# Swapping residues in a nanobody against the Pathogenicity locus protein

The target is the Pathogenicity locus protein from Oscillospiraceae.

Target sequence: MPALTKAQRAMMSKNKDDLKLTALPGIGPRIGKYLNDVGFYRVGDLKGENAEDLYARNNVIRGFEDDPCFLYVFRMAIYFAEHDVQDPELLQWWRWRRPDEGPQGEKHTEE

Starting nanobody, numbered sequentially: QVQLVESGGGMVQPGGSLRLSCAASGFDFELFRMSWVRRAPGKGPEWVSYITGLGGTTDYADSVKGRFTISRDNAKNTLYLQMNSLKPEDTALYYCARTTGGPTSGRYDIWGQGTQVTVSS

This is the structural model for those sequences.
Amino acid sequence: MPALTKAQRAMMSKNKDDLKLTALPGIGPRIGKYLNDVGFYRVGDLKGENAEDLYARNNVIRGFEDDPCFLYVFRMAIYFAEHDVQDPELLQWWRWRRPDEGPQGEKHTEE
Amino acid sequence: QVQLVESGGGMVQPGGSLRLSCAASGFDFELFRMSWVRRAPGKGPEWVSYITGLGGTTDYADSVKGRFTISRDNAKNTLYLQMNSLKPEDTALYYCARTTGGPTSGRYDIWGQGTQVTVSS
Repeated sequence: MPALTKAQRAMMSKNKDDLKLTALPGIGPRIGKYLNDVGFYRVGDLKGENAEDLYARNNVIRGFEDDPCFLYVFRMAIYFAEHDVQDPELLQWWRWRRPDEGPQGEKHTEE
Repeated sequence: QVQLVESGGGMVQPGGSLRLSCAASGFDFELFRMSWVRRAPGKGPEWVSYITGLGGTTDYADSVKGRFTISRDNAKNTLYLQMNSLKPEDTALYYCARTTGGPTSGRYDIWGQGTQVTVSS
């Protein structure tokens, strides 16, 4: 990439925090609306959140236990928000499944 | 409609304890992060603590870590701040606030009227 000015580098850093939530893999319109309704609008807003808490609150709104892939998506999303430099393998939500949780690598159908 | 009402403030000697309460109404309390913010005389607002909607994560300003404990009872729509080992520096008007956005970019869209805590030496 061409060299960036000091001002452009500052904007690039802030641009990650200013990304829409739906820009993240696994966050479609329904999950994006849920996050908006509970006060999160941009990626940077997820800093300091708790993935298990977000998943449980989503289930309360749904009235049933949603696909566990959304828990993995929330873990990945919070990681992405909290780090300026990310390991590319950790941007794959299925890697955020713990060994005692659902099938590895399963992609959710929510978009 | 939407309302936050703090209580539990008062005067206490250094080393003492107080428990603040914040009664929430007019919104689905459990869906929102909540914070305590304080304003000492002649100073701007200082973030004290936050708690996520179901209590899965809490955090504290360095000045109060180990002494203050934030909690919530979602069945009672109530936020709490247990304050132990109080110091004169903790003297302030304490507000509960509904938090939107992240901790560093945090926005407080609903505030209570505050409850006064005075720690006199």

Every structure and binding effect described here is computed rather than measured.

## Step 1: p.Glu30Tyr and p.Leu54Asp

The nanobody gains a ring in its first binding loop, CDR1, and an acid in CDR2. The starting design has no reliable pose, so its contacts are unknown. Is this variant predicted to bind worse than the start?

Result: Yes, worse. It cannot be placed reliably either, so contacts offer no explanation.

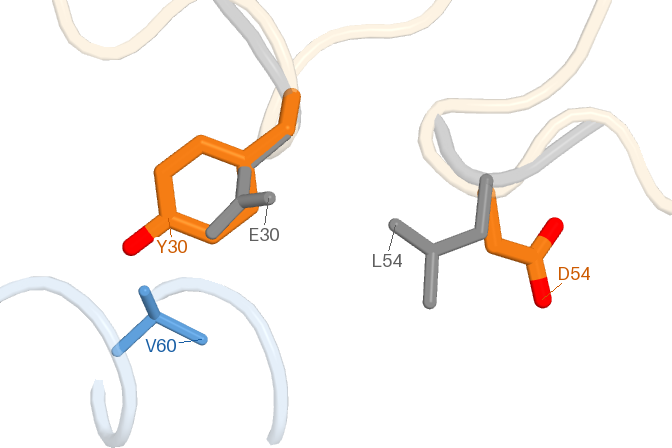
p.Leu54Asp and p.Glu30Tyr overlaid on the variant's pose near target Val60, with old side chains gray, new ones orange and target residues blue. These views use one predicted model apiece and draw its polar contacts as dashes; the text counts only contacts that most of the models share.

## Step 2: p.Arg107Ile

A positive side chain in CDR3 becomes a branched hydrocarbon. Is the variant expected to bind less well than the start?

Result: Yes, weaker binding is predicted, and the pose stays uncertain.

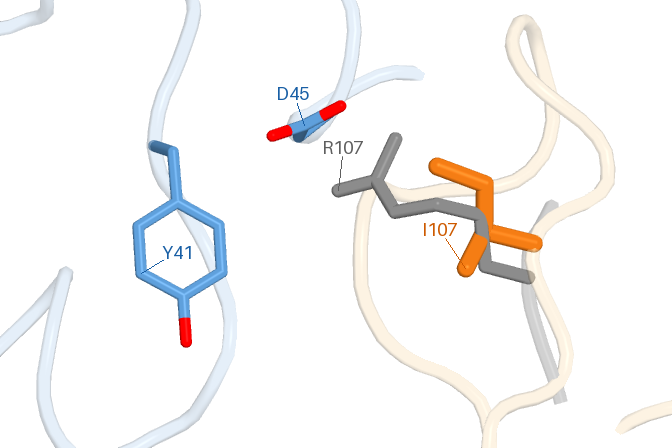
p.Arg107Ile with target Tyr41 and Asp45.

## Step 3: p.Tyr50Trp and p.Gly102Tyr

CDR2 gets a larger ring, and a flexible CDR3 glycine becomes aromatic. Does the pair weaken predicted binding?

Result: Yes, it does. Either swap could be responsible.

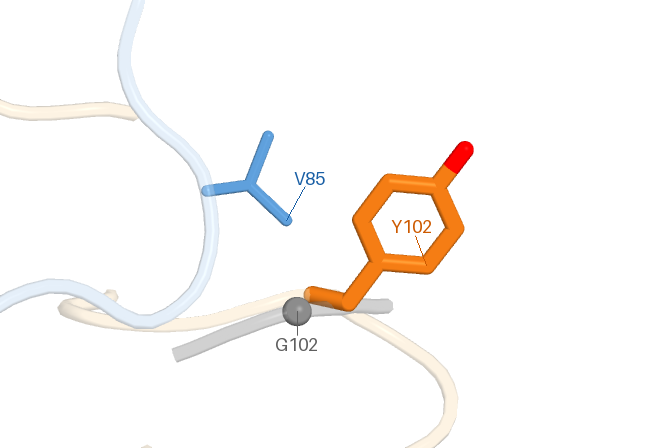
p.Gly102Tyr overlaid on the variant's pose, with target Val85.

## Step 4: p.Phe29Ile and p.Thr52Ser

CDR1 loses a ring and CDR2 a methyl group. Does this trimming improve the modelled fit?

Result: No, predicted binding worsens, with no dependable pose to show why.

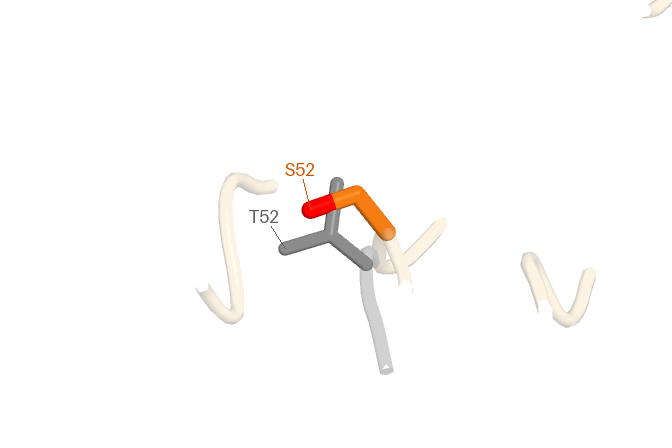
p.Thr52Ser overlaid on the variant's pose, with no target residue close enough to draw.

## Step 5: p.Arg33Gln

This CDR1 position stays polar but loses its charge. Is the variant a worse predicted binder than the start?

Result: Yes, worse. Arginine's charge or reach may matter, though the contacts remain unknown.

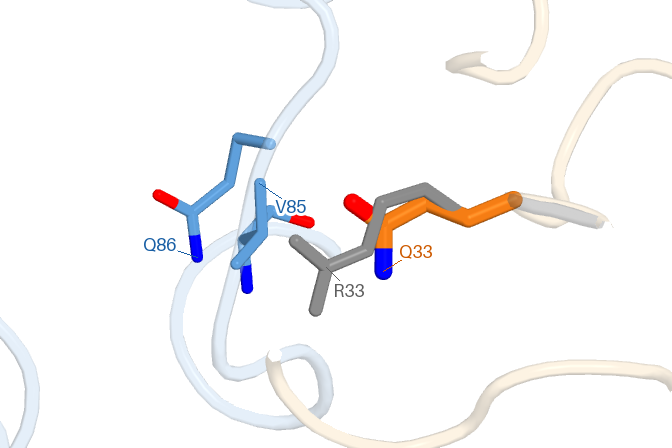
p.Arg33Gln overlaid on the variant's pose, with target Val85 and Gln86.

## Step 6: p.Arg33Lys and p.Gly102Gln

Here CDR1 keeps its positive charge, while CDR3 gains an amide. Is this variant expected to bind less well than the start?

Result: Yes, weaker binding is predicted. Charge alone may not suffice at position 33, but the second swap clouds that inference.

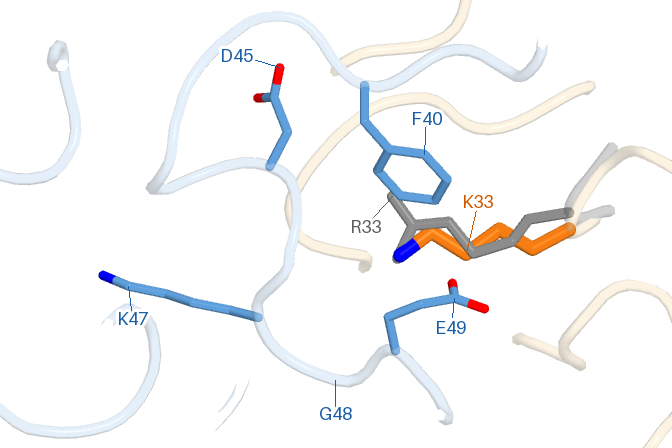
p.Arg33Lys with target Phe40, Asp45 and Glu49.

## Step 7: p.Leu31Phe

A CDR1 leucine becomes a larger, flatter hydrophobic residue. Does this weaken modelled binding?

Result: Yes, it does. Shape may count here, although neither pose is trustworthy.

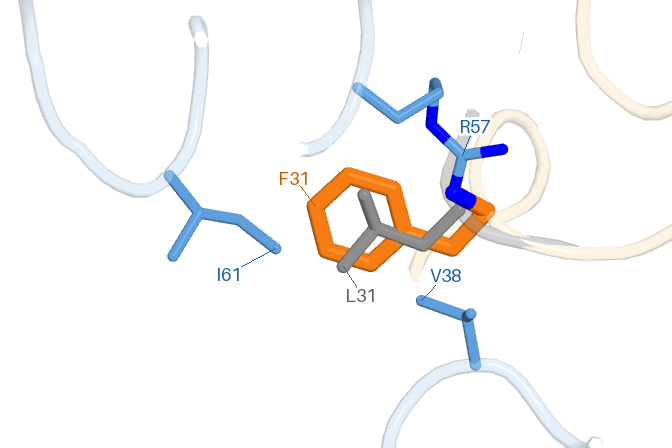
p.Leu31Phe with target Val38, Arg57 and Ile61.

## Step 8: p.Thr57Asn and p.Thr104Asp

Threonines give way to an amide in CDR2 and an acid in CDR3. Do they improve complementarity?

Result: No, predicted binding worsens, and the two effects cannot be separated here.

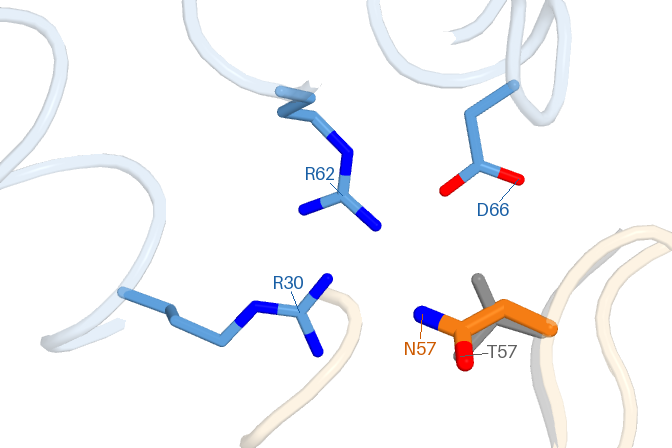
p.Thr57Asn overlaid on the variant's pose, with target Arg30, Arg62 and Asp66.

## Step 9: p.Glu30Asp and p.Gly101Ile

A CDR1 acid shortens, and a CDR3 glycine becomes bulky. Is this variant computed to bind worse?

Result: Yes, worse, again without a credible pose. The start remains the best design so far.

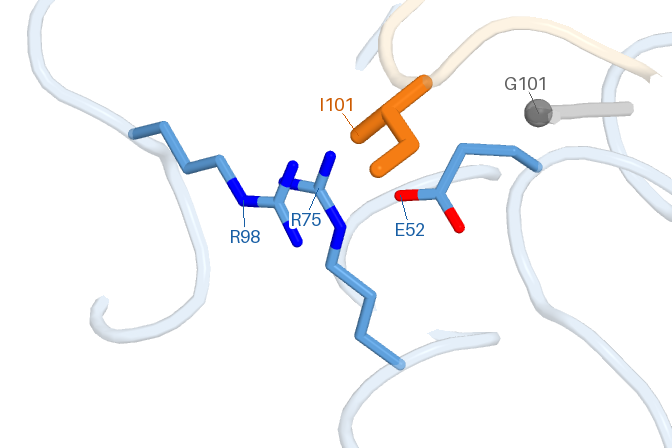
p.Gly101Ile overlaid on the variant's pose, with target Glu52, Arg75 and Arg98.

## Step 10: p.Asp28Gln

A CDR1 acid becomes a longer, neutral amide. Is the variant expected to bind less well than the best design so far?

Result: No, far better binding is predicted, and the swap carries forward. The nanobody now has a reliable pose, yet its Gln28 only grazes target Val60, too little to explain the gain. Shedding a negative charge may help against a site that includes target Asp45, Glu49 and Asp53, or the loop may settle differently.

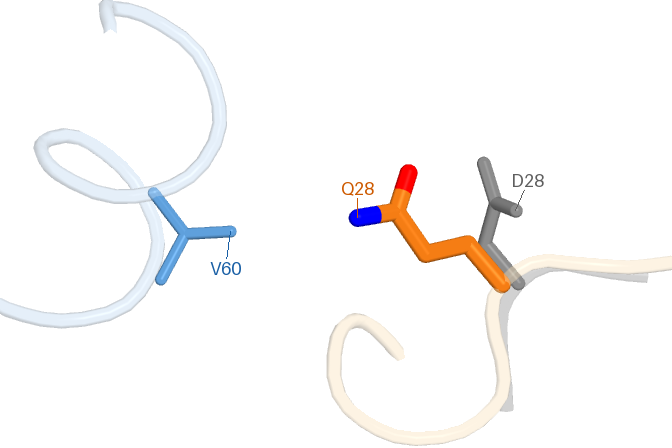
p.Asp28Gln with target Val60.

## Step 11: p.Gly53Tyr

Gly53 in CDR2 lightly brushes target Asp53 and Arg57. Does a tyrosine here weaken predicted binding?

Result: Yes, greatly, and the pose becomes uncertain. There is probably too little room for a ring, so glycine stays.

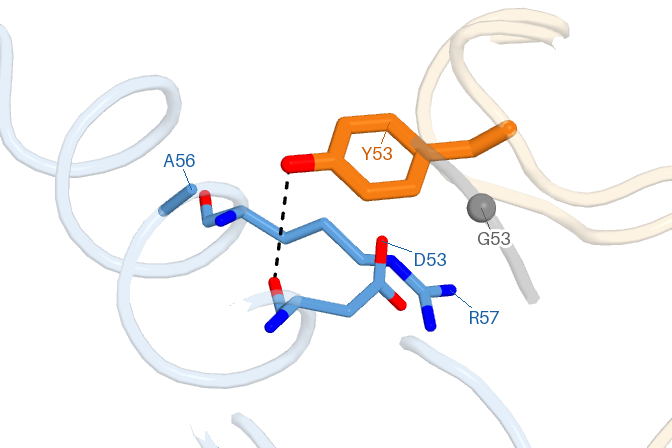
p.Gly53Tyr with target Asp53, Ala56 and Arg57.

## Step 12: p.Thr57Asn

Thr57 in CDR2 hydrogen-bonds to target Asn50. Does asparagine improve the fit?

Result: Yes, predicted binding improves, and the swap joins Gln28. The nanobody's Asn57 keeps the bond to target Asn50, rests against that residue, and adds hydrogen bonds to the backbone of target Gly48 and Glu49. Its amide likely reaches partners in this loop that threonine's hydroxyl cannot. The same swap lost in step 8, but there it came with p.Thr104Asp and without Gln28.

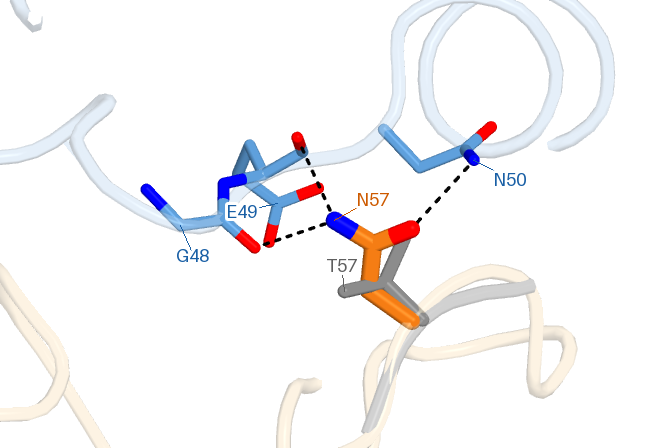
p.Thr57Asn with target Gly48, Glu49 and Asn50.

## Step 13: p.Leu54Asn

Leu54 in CDR2 lies against Asp53, Ala56 and Arg57 on a target helix, and its backbone hydrogen-bonds to that aspartate. Is the asparagine variant predicted to bind worse than the best design so far?

Result: Yes, far worse, with no dependable pose. A polar amide is probably a poor substitute for leucine against the helix's exposed carbon atoms.

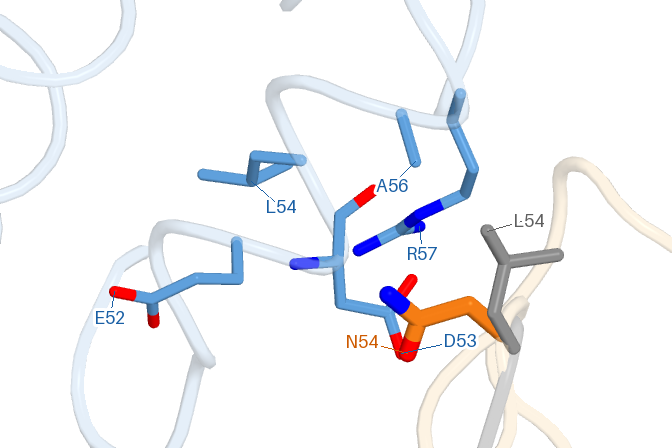
p.Leu54Asn overlaid on the earlier design's pose, with target Asp53, Ala56 and Arg57.

## Step 14: p.Glu30Gln and p.Gly102His

Glu30 in CDR1 just reaches target Arg57 and Val60, while Gly102 in CDR3 skims target Gly44, Asp45 and Lys47. Are these swaps expected to weaken binding?

Result: No, better binding is expected, and both carry forward. The nanobody's Gln30 keeps the same faint contacts, while His102 leans on target Lys47 and hydrogen-bonds through its own backbone to target Asp45. Elsewhere, nanobody Arg33 loses a salt bridge with target Glu49 and gains a hydrogen bond to the backbone of target Gly39. Closer CDR3 contact and less negative charge could both help, so neither swap gets sole credit.

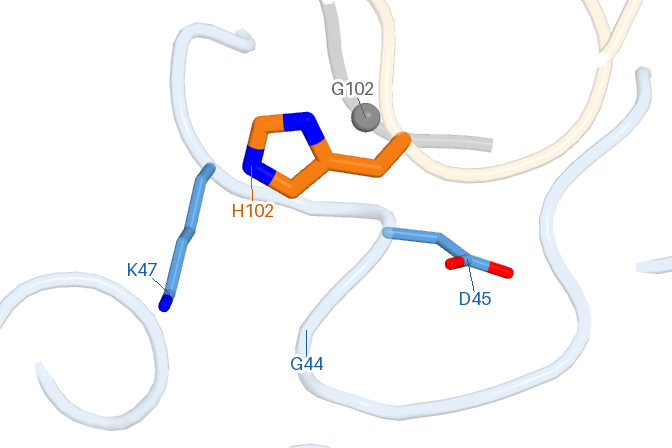
p.Gly102His with target Gly44, Asp45 and Lys47.

## Step 15: p.Leu31Glu

Leu31 in CDR1 nestles against target Arg57, Val60 and Ile61, with its backbone hydrogen-bonded to that arginine. Does glutamate weaken modelled binding?

Result: Yes, severely, and no reliable pose remains. Despite the nearby arginine, this largely nonpolar patch probably disfavors a charge. Phenylalanine also lost earlier, suggesting that leucine's shape matters too.

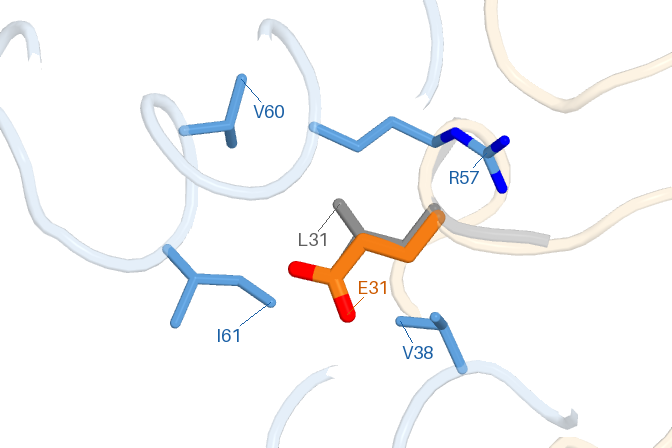
p.Leu31Glu overlaid on the earlier design's pose, with target Val38, Arg57, Val60 and Ile61.

## Step 16: p.Leu54Ile and p.Pro103Asp

Leu54 in CDR2 covers target Asp53, Ala56 and Arg57, while Pro103 in CDR3 hardly meets target Asp45 and Lys47. Do these swaps improve complementarity?

Result: No, predicted binding worsens sharply and the pose is unresolved. Isoleucine branches nearer the backbone and may fit badly, or aspartate may loosen CDR3 and repel target Asp45. This step cannot tell which.

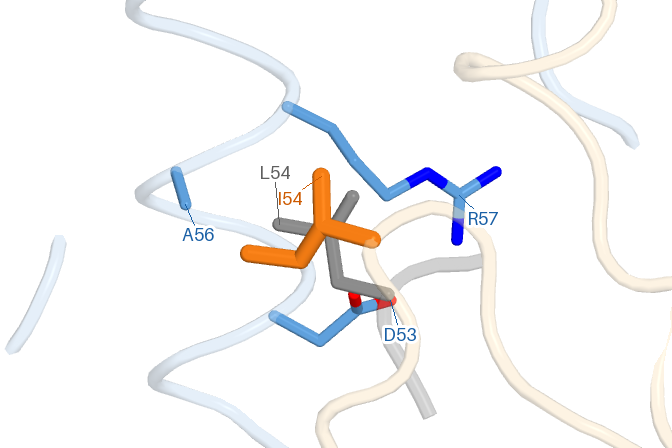
p.Leu54Ile with target Asp53, Ala56 and Arg57.

## Step 17: p.Asn57Tyr

Asn57 in CDR2 hydrogen-bonds along the target loop from Gly48 to Asn50. Is the tyrosine variant a worse predicted binder than the best design so far?

Result: Yes, far worse, and it cannot be placed with confidence. The ring is probably too large to reproduce those close bonds.

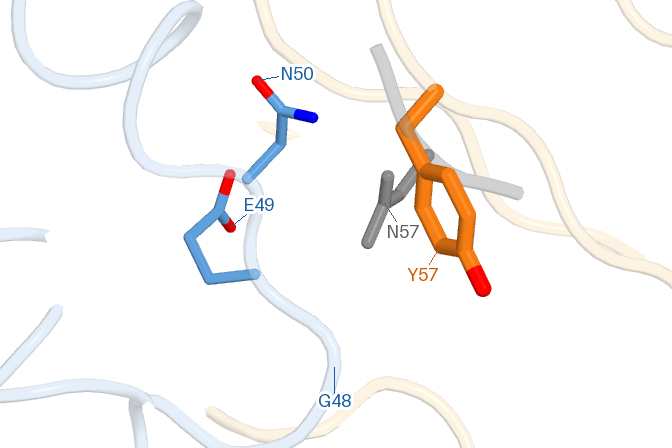
p.Asn57Tyr with target Gly48, Glu49 and Asn50.

## Step 18: p.Arg33Thr

Arg33 in CDR1 lies against target Phe40 and hydrogen-bonds to the backbone of target Gly39 and Asp45. Is the threonine variant expected to bind less well than the best design so far?

Result: Yes, much weaker binding is predicted, with an uncertain pose. Together with the glutamine and lysine variants, this suggests that the site favors arginine's length and its broad, hydrogen-bond-donating tip.

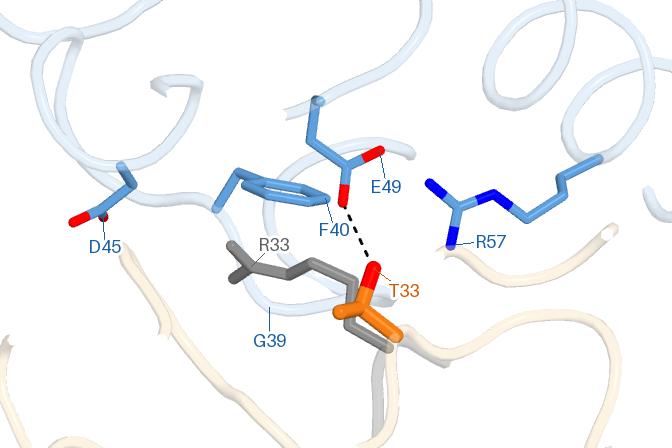
p.Arg33Thr with target Gly39, Phe40, Asp45 and Glu49.

## Step 19: p.Gly53Tyr

This CDR2 swap returns, now alongside Gln30, Asn57 and His102. The glycine still only brushes target Asp53 and Arg57. Does tyrosine weaken predicted binding in this setting?

Result: Yes, greatly, and the pose is again unreliable. The repeat suggests a local constraint, either tight space or a backbone turn that needs glycine.

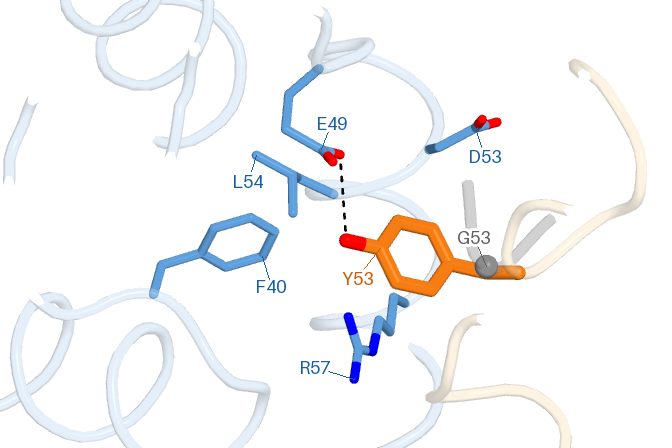
p.Gly53Tyr with target Phe40, Glu49, Asp53 and Arg57.

## The design with p.Asp28Gln, p.Glu30Gln, p.Thr57Asn and p.Gly102His

The best design in the series comes from step 14. It is predicted to bind far better than the start, with a confidently modelled interface.

Final sequence: QVQLVESGGGMVQPGGSLRLSCAASGFQFQLFRMSWVRRAPGKGPEWVSYITGLGGNTDYADSVKGRFTISRDNAKNTLYLQMNSLKPEDTALYYCARTTGHPTSGRYDIWGQGTQVTVSS

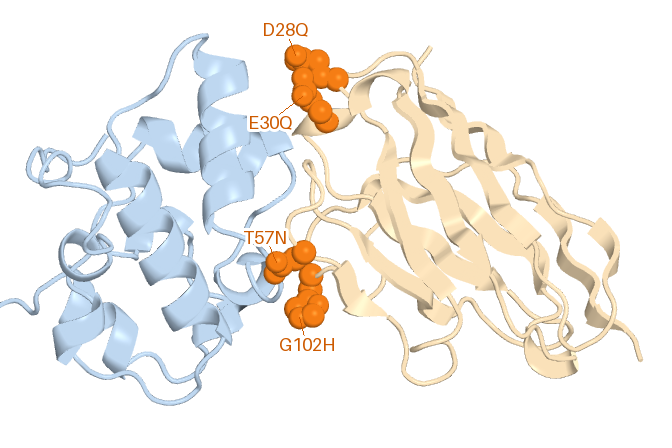
The final complex, with the target pale blue, the nanobody pale orange and side chains that differ from the start as orange spheres.

## What this target wants from a binder

Along the target helix from Asp53 to Ile61, the predictions favor leucines at nanobody positions 31 and 54, each combining nonpolar packing with a backbone hydrogen bond. Target Asp53 is a hub, taking hydrogen bonds from nanobody Thr52 and the backbone of Leu54, Gly55 and Gly56.

Against the target's loops, they favor side chains that bond to exposed backbone. Nanobody Arg33 reaches target Gly39 and Asp45, the compact amide of nanobody Asn57 serves target Gly48 and Glu49, and nanobody Tyr50 also bonds to target Gly48. The nanobody's Phe32 covers target Val38, its Thr100 and Gly101 meet target Gly39, and its His102 rests on target Lys47. At the rim, neutral glutamine is favored over aspartate at nanobody position 28, while Gln30 and His102 are supported only as a pair.

The predictions argue against bulky rings at nanobody positions 31, 53 and 57, polar or charged replacements for the two leucines, and shorter substitutes for Arg33. Even a residue that makes little contact, such as nanobody Gly53, may have no room to grow.